Side-chain variation in a nanobody designed against a bacterial glutaredoxin

The target is a bacterial glutaredoxin with the sequence MPETADTKVIVYTTPTCPDCRALKAWLDARGVPFEERDLSDQTVMEEAKARTGVRVAPITLVGEKVFYGTFPSQKPGLAEALGLSKAA

The starting nanobody, numbered sequentially along its chain, is QVQLQESGGGLVQAGGSLRLSCAASGTVRRINLMGWYRQAPGKEREFVATIESSGSTVYADSVKGRFTISRDNAKNTVYLQMNSLKPEDTAVYYCAVLVEGGYLERYWGQGTQVTVSS

Folding the sequences together gives this model.
Amino acid sequence: MPETADTKVIVYTTPTCPDCRALKAWLDARGVPFEERDLSDQTVMEEAKARTGVRVAPITLVGEKVFYGTFPSQKPGLAEALGLSKAA
Amino acid sequence: QVQLQESGGGLVQAGGSLRLSCAASGTVRRINLMGWYRQAPGKEREFVATIESSGSTVYADSVKGRFTISRDNAKNTVYLQMNSLKPEDTAVYYCAVLVEGGYLERYWGQGTQVTVSS
Repeated sequence: MPETADTKVIVYTTPTCPDCRALKAWLDARGVPFEERDLSDQTVMEEAKARTGVRVAPITLVGEKVFYGTFPSQKPGLAEALGLSKAA
Repeated sequence: QVQLQESGGGLVQAGGSLRLSCAASGTVRRINLMGWYRQAPGKEREFVATIESSGSTVYADSVKGRFTISRDNAKNTVYLQMNSLKPEDTAVYYCAVLVEGGYLERYWGQGTQVTVSS
């Protein structure tokens, strides 16, 4: 059975990021749990660079997938990766 | 699909050197980031080094000055030159890559054992 019950979601954000707030609100509204990491912390920034090569929030990790760019640009792929694209 | 093949692991005395290689094959688009991680028995997998397609690198503090990561973009291959090896470097070393698409997707190798005897 290939489906896993607990796909870990990590979102790298900054405190003054409107796209980050929109992304978090969208996840919350759909009951998707996630861990938030604050890129204003230098250790977190270095971690994001080492893990993804991406330096600009929001960065969303869903299992082995890395989404980046604006929230609207990430949204279709995130919905698919999280199993949210179907009515049920 | 992307397959990763690590090589170059083995047994070496403290102070010695090894060079790891990892070649990516299959349906490979652009590889954004290549890197190495390691896992010792009973411990969590830890970051060792990454290299971007531009050549920009990041190293864990524990390996700076001793390990050098490099990549050959034409061969889709990443290397790790490990010098001045210590017993605490003993671990399974995993290659990982991020492949570009609509998002970045991470693929992992099967791992290669590095054992440093004192």

All structures and effects on binding described here are computed estimates that have not been tested by experiment.

The first variant has aspartate in place of Glu52 and arginine in place of Glu105. In the starting binder, Glu52 of CDR2 rests against target Gly53 and forms a salt bridge with target Arg55, while Glu105 of CDR3 pairs with target Lys65. The two mutations together are predicted to impair binding severely. Asp52 makes no stable contact, and Arg105 only grazes target Glu64. Aspartate may be too short to reach Arg55, and arginine brings a positive charge near Lys65, but their effects cannot be separated.

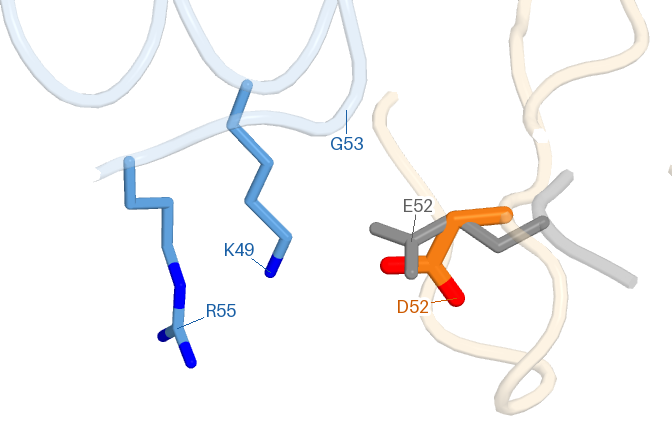
Aspartate in place of Glu52 near target Gly53 and Arg55, with the old side chain in gray, the new one in orange and target residues in blue. Here and below, any dashes link polar atoms that lie close in one sampled model; the text follows the consensus of the predictions, so the two can differ.

The second variant has aspartate in place of Glu100 and phenylalanine in place of Leu104, both in CDR3. Glu100 has no steady partner, whereas Leu104 lies against target Val66 and Tyr68 and shares a main-chain hydrogen bond with Val66. If these mutations were made, binding would be expected to stay about the same. Phe104 keeps the leucine's contacts and adds target Val54, and Asp100 touches and hydrogen-bonds to Tyr68. The added contacts bring no evident advantage, and the starting design remains the running best.

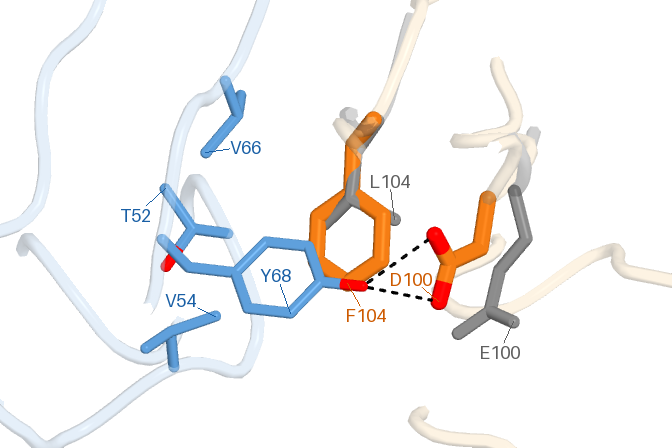
Phenylalanine in place of Leu104 and aspartate in place of Glu100, with target Val54, Val66 and Tyr68.

The next variant places isoleucine at Leu33 in CDR1 and asparagine at Ser56 in CDR2. Leu33 packs against target Thr52, and Ser56 only brushes target Arg55. The mutations are predicted to compromise affinity. Asn56 is as marginal as the serine, while Ile33 merely skims target Lys49, Ala50, Thr52 and Gly53. Isoleucine branches closer to the backbone than leucine and may fit the end of this target helix less well.

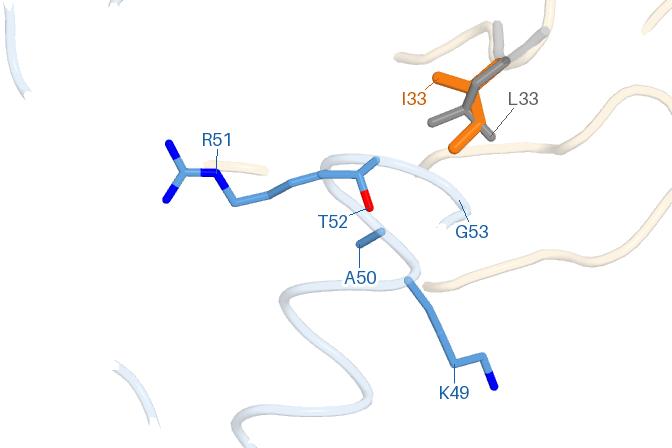
Isoleucine in place of Leu33, with target Lys49 through Gly53.

Another variant combines proline in place of Arg30, a CDR1 residue without a stable target contact, with tyrosine in place of Val58, a CDR2 residue resting on target Ala50. This pair is predicted to improve binding, and the variant becomes the running best. Tyr58 covers target Lys49 as well as Ala50 and hydrogen-bonds to target Arg55, and binder Leu33 gains contact with target Arg51. Tyrosine plausibly suits the site by offering a broad ring to the helix and a polar tip to the arginine. Pro30 makes no steady contact, although it could contribute by stiffening its loop.

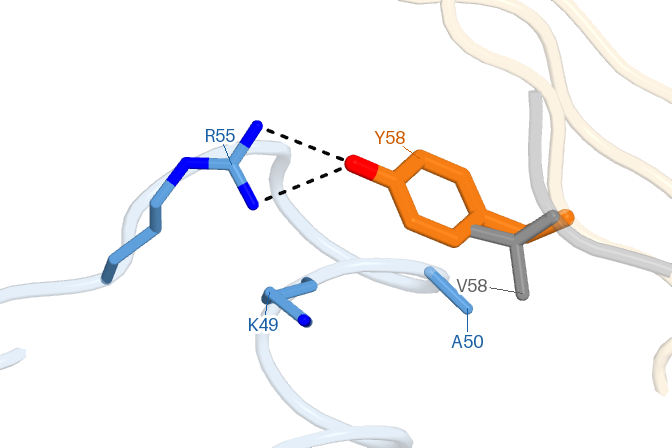
Tyrosine in place of Val58, with target Lys49, Ala50 and Arg55.

With Pro30 and Tyr58 carried forward, serine replaces Thr50 in CDR2 and lysine replaces Arg106 in CDR3. Thr50 hydrogen-bonds to the backbone of target Ala50. Arg106 does the same with target Arg51, and also lies against target Glu64, sharing a main-chain hydrogen bond with it. With these substitutions, binding would be expected to suffer. Ser50 keeps its hydrogen bond, and Lys106 keeps the Glu64 contacts but loses the bond to Arg51. Arginine's longer, forked side chain may be needed to bridge the two sites, though the missing threonine methyl group could also matter.

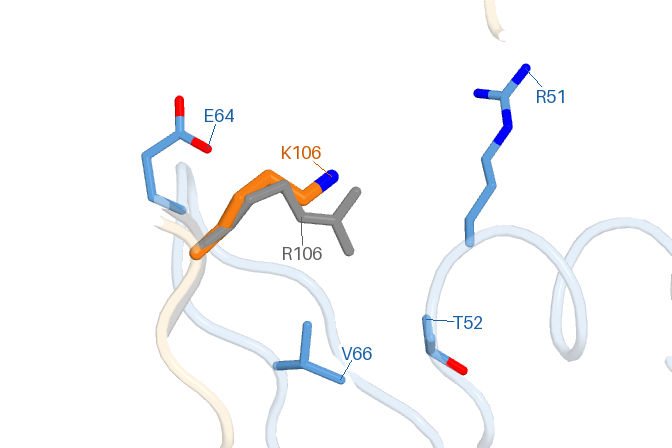
Lysine in place of Arg106, with target Arg51 and Glu64.

Lysine in place of Arg106 is next paired with leucine in place of Tyr103. The arginine links target Arg51 and Glu64, and the CDR3 tyrosine lies over Lys65 and Phe67 of a target strand. This combination is expected to lower affinity sharply. The model yields no reliable pose from which to read contacts. Since the drop exceeds that of the previous lysine variant, the broad aromatic face of Tyr103 may be important.

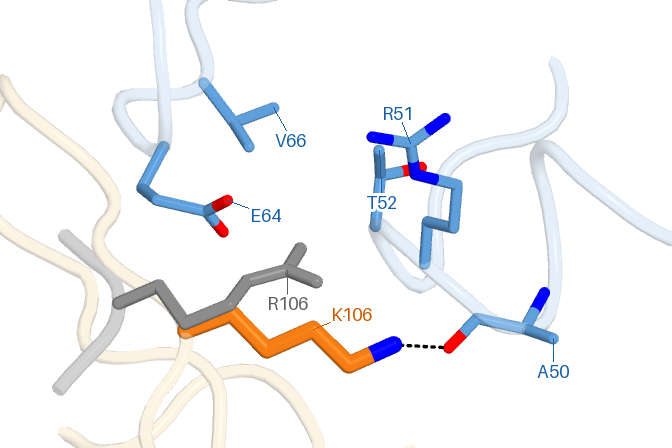
Lysine in place of Arg106, with target Arg51, Thr52 and Glu64.

A further variant has valine in place of Leu104 and histidine in place of Arg106. These binder residues form the main-chain hydrogen bonds to target Val66 and Glu64, respectively, and also contact target Tyr68 and Arg51. The mutations are predicted to weaken binding greatly, and the binder cannot be placed with confidence. Both new side chains are shorter, so they may fail to reach the surfaces that support the backbone pairing.

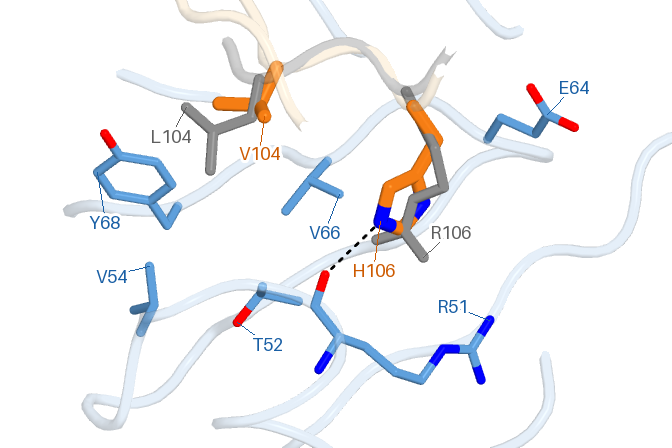
Valine in place of Leu104 and histidine in place of Arg106, with target Arg51, Glu64, Val66 and Tyr68.

The following variant has only phenylalanine in place of Glu52, the salt-bridge partner of target Arg55. If this mutation were made, binding would be expected to be severely compromised. No dependable pose emerges, but the loss belongs to this one position. A bulky, uncharged ring presumably cannot replace a carboxylate beside the arginine, and it may also crowd the target loop.

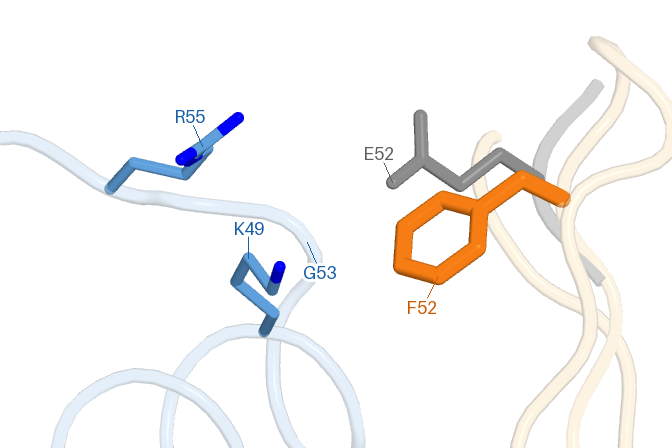
Phenylalanine in place of Glu52, with target Lys49, Gly53 and Arg55.

Two charges are then introduced, lysine in place of Thr50 and aspartate in place of Tyr58. Both original residues contact target Ala50, and the tyrosine also reaches target Lys49 and Arg55. The mutations are predicted to cut affinity steeply, leaving the arrangement of the complex uncertain. Lysine may be too long for a site so close to the target backbone, and aspartate lacks the tyrosine's packing surface.

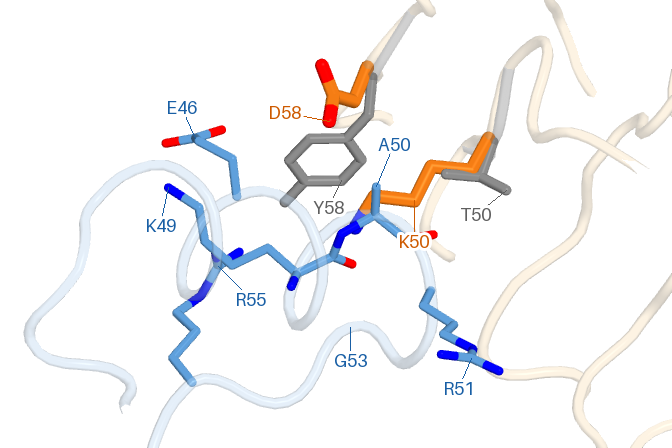
Aspartate in place of Tyr58 and lysine in place of Thr50, laid onto the earlier design's pose, with target Lys49, Ala50 and Arg55.

The next variant has phenylalanine in place of Tyr58 and isoleucine in place of Tyr103. The first tyrosine contacts target Lys49, Ala50 and Arg55, and the second covers target Lys65 and Phe67. These mutations are expected to impair binding heavily, and no trustworthy pose is obtained. Phenylalanine lacks the hydroxyl needed for the bond to Arg55, but the starting valine lacks it too, which suggests that losing the ring at 103 accounts for much of the decline.

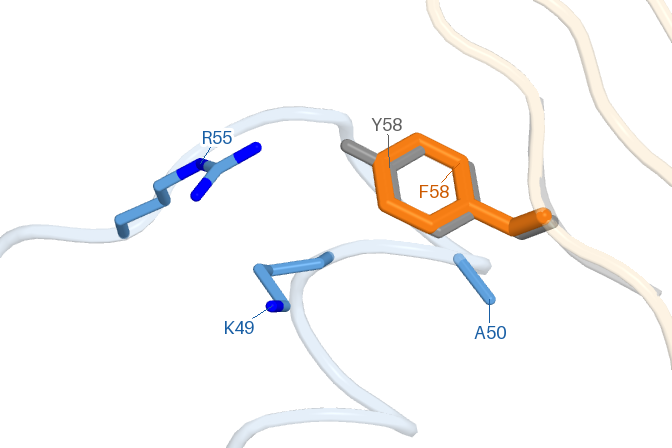
Phenylalanine in place of Tyr58, with target Lys49, Ala50 and Arg55.

Histidine in place of Tyr58 is then combined with isoleucine in place of Leu104. The tyrosine contacts target Lys49, Ala50 and Arg55, and the leucine contacts target Val66 and Tyr68. Were both mutations made, predicted binding would be far weaker. The model does not settle on a position for the binder. Histidine has less reach than tyrosine, and isoleucine, like the earlier valine, branches next to the backbone, which may suit position 104 poorly.

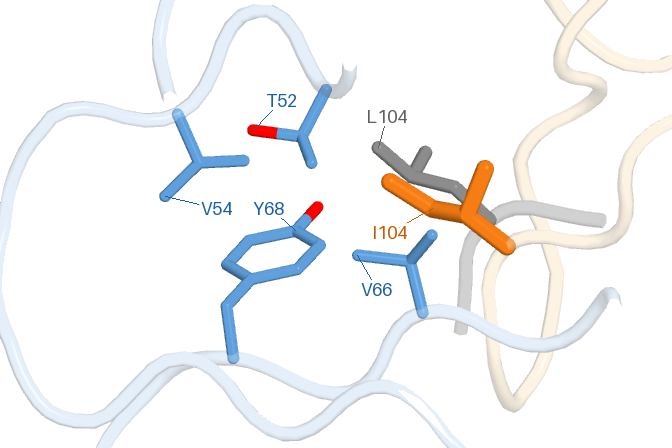
Isoleucine in place of Leu104, with target Val54, Val66 and Tyr68.

Another variant has histidine in place of Glu52 and glutamate in place of Tyr58. Both original residues engage target Arg55, and the tyrosine also rests on target Lys49 and Ala50. The mutations are expected to compromise affinity severely. Glu58 forms a salt bridge with Lys49, but His52 only grazes target Gly53, and neither holds Arg55. Binder Tyr37 gains a hydrogen bond to the Ala50 backbone as binder Thr50 loses its own, and binder Leu33 leaves target Arg51. One new ion pair apparently cannot repay this wider disruption.

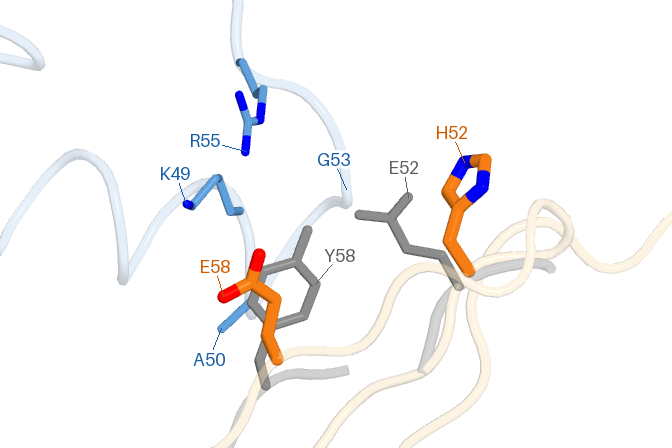
Glutamate in place of Tyr58 and histidine in place of Glu52, with target Lys49, Gly53 and Arg55.

The next variant has only aspartate in place of Glu105, which lies against target Lys65 and forms a salt bridge with it. This mutation is predicted to impair binding greatly. Asp105 makes just glancing contact with target Glu64 and Lys65. The charge is unchanged, so the likely cause is the missing methylene group, which leaves the carboxylate without a partner and close to the acidic Glu64.

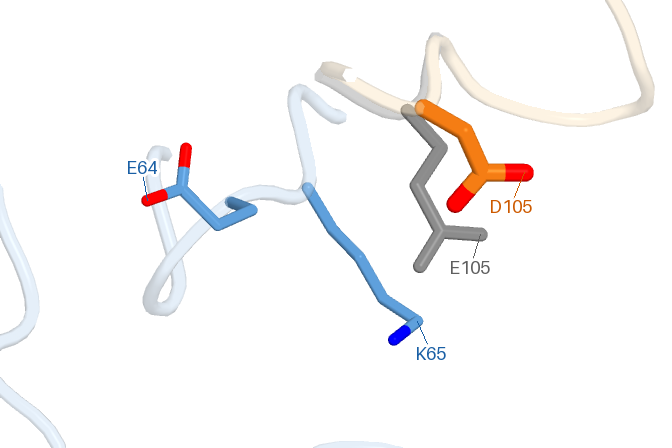
Aspartate in place of Glu105, with target Glu64 and Lys65.

Serine in place of Thr50 then returns, together with alanine in place of Leu98 in CDR3. Thr50 bonds to the backbone of target Ala50, and Leu98 rests on target Thr52. With both mutations, binding would be expected to be much poorer, and no pose is well supported. Serine keeps the hydrogen bond in its earlier appearance, so the likelier cause is a gap left over Thr52 by shortening the leucine.

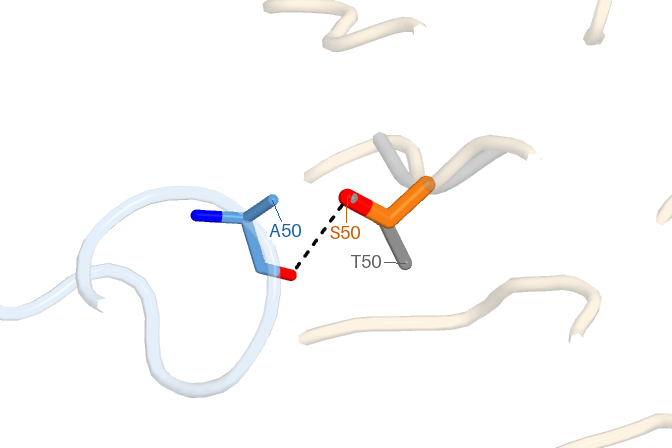
Serine in place of Thr50, with target Ala50.

The following variant has tyrosine alone in place of Leu104, which contacts target Val66 and Tyr68. The mutation is predicted to reduce affinity. Tyr104 nevertheless keeps these contacts and the main-chain bond, and it adds target Val54, while the backbone of binder Gly101 gains a hydrogen bond to Tyr68. The contacts do not explain the loss. Because phenylalanine appears tolerated alongside Asp100, the hydroxyl may be unfavorable on this largely nonpolar patch.

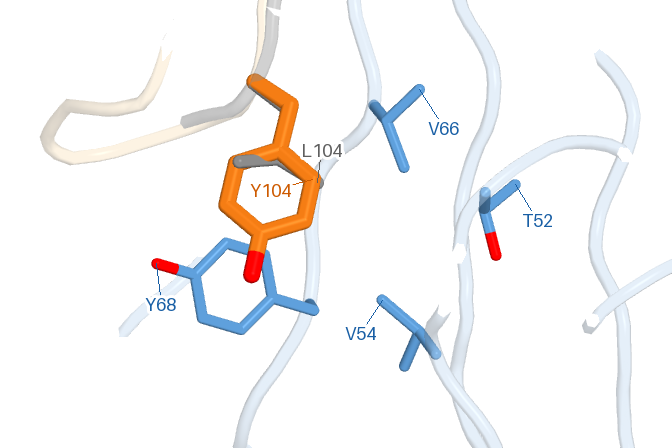
Tyrosine in place of Leu104, with target Val54, Val66 and Tyr68.

In CDR1, histidine is next put in place of Asn32, which only brushes target Thr52. This mutation is expected to improve binding, and the variant becomes the running best. His32 hydrogen-bonds to the backbone of target Thr52 and Gly53 and lies against Gly53. Binder Glu52 also regains contact with Gly53, and binder Leu98 with target Val66. Glycine leaves the main chain accessible, and the imidazole seems to have the reach and polarity to use it.

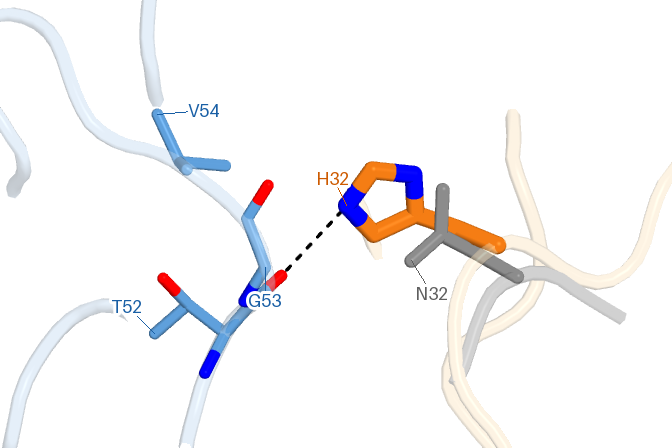
Histidine in place of Asn32, with target Thr52, Gly53 and Val54.

With His32 retained, histidine replaces Leu33, which rests on target Arg51 and Thr52, and phenylalanine replaces Tyr103, which covers target Lys65 and Phe67. If these mutations were made, predicted binding would be greatly compromised. The modeled binder adopts a different pose, in which His33 contacts target Asp28 and Ala29, hydrogen-bonding to the former, and Phe103 grazes target Arg21. A polar ring at 33 may disrupt the original packing, although the lost hydroxyl at 103 could share responsibility.

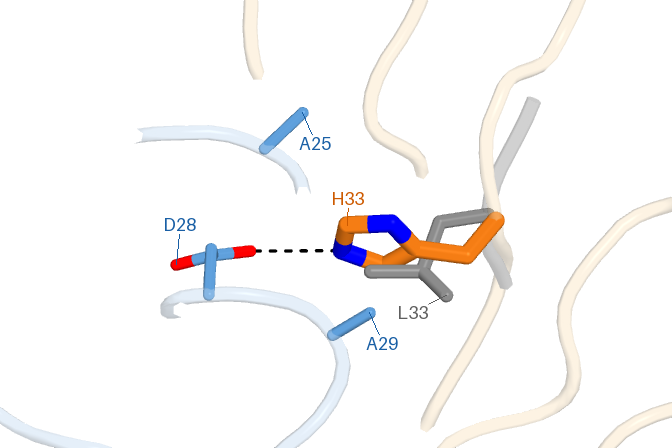
Histidine in place of Leu33, with the old binder laid onto the new pose, near target Ala25, Asp28 and Ala29.

The next variant has asparagine in place of Ser56 and glutamine in place of Glu105. The serine lies at the fringe of target Arg55, and the glutamate pairs with target Lys65. The mutations are predicted to boost affinity, and both enter the running best. Asn56 remains peripheral, while Gln105 gives up the salt bridge and hydrogen-bonds to the backbone of target Glu64. Glutamine has the length of glutamate, can donate a hydrogen bond and avoids repulsion from Glu64. It is the likelier source of the gain, though neither mutation is tested alone.

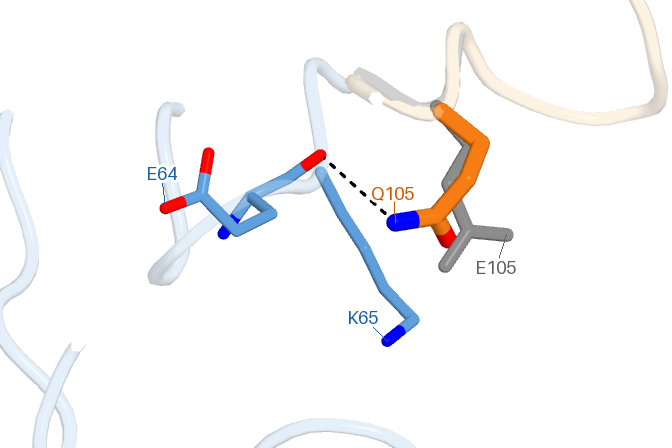
Glutamine in place of Glu105, with target Glu64 and Lys65.

On this background, arginine replaces Tyr58, which contacts target Lys49, Ala50 and Arg55, and proline replaces Leu98, which spans target Thr52 and Val66. The pair is expected to impair binding severely, and no credible pose results. Arginine would sit between two positive target residues, while proline would remove packing and could distort CDR3.

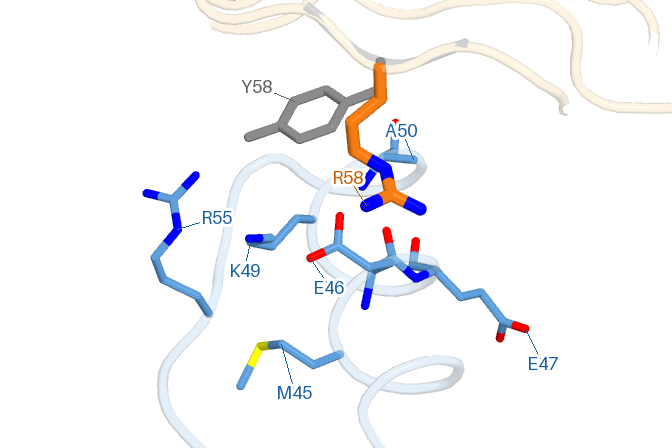
Arginine in place of Tyr58, laid onto the earlier design's pose, with target Lys49, Ala50 and Arg55.

The best design overall therefore carries Pro30, His32, Asn56, Tyr58 and Gln105. It has a confidently modeled interface and is predicted to bind far better than the starting nanobody. Its sequence is QVQLQESGGGLVQAGGSLRLSCAASGTVRPIHLMGWYRQAPGKEREFVATIESSGNTYYADSVKGRFTISRDNAKNTVYLQMNSLKPEDTAVYYCAVLVEGGYLQRYWGQGTQVTVSS

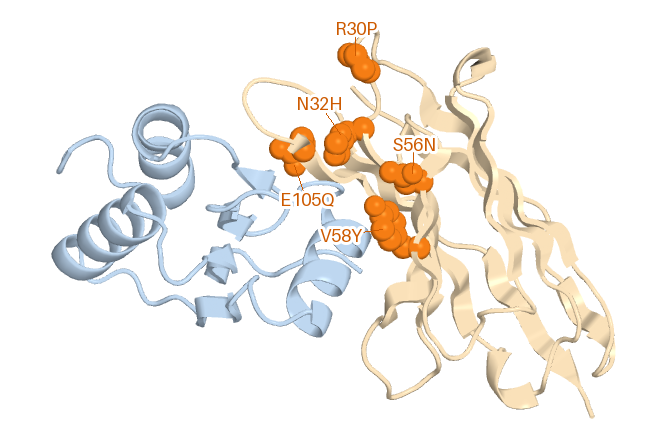
The final complex, with the target in pale blue, the binder in pale orange and side chains that differ from the start as orange spheres.

The predictions favor a binder that grips two neighboring parts of this target. At the helix end and loop from Lys49 to Arg55, they favor binder side chains that hydrogen-bond to exposed backbone, namely His32, Thr50 and Arg106. Target Arg55 is best met by a full-length glutamate at 52 and a tyrosine at 58. Leucines at 33 and 98 cover target Thr52, with framework Tyr37 and Phe47 packing against the helix.

Along target Glu64 to Tyr68, the predictions favor main-chain pairing through binder positions 104 and 106, supported by tyrosine at 103, leucine or possibly phenylalanine at 104, glutamine at 105 and framework Trp108 against Glu64. They disfavor aspartate at 105, phenylalanine at 52 and tyrosine at 104. On the weaker evidence of paired mutations, they also disfavor aspartate at 52, charge at 58, early branching at 33 or 104, and replacement of Leu98, Tyr103 or Arg106. Throughout, side-chain reach and fit appear to matter more than simply conserving charge or adding contacts.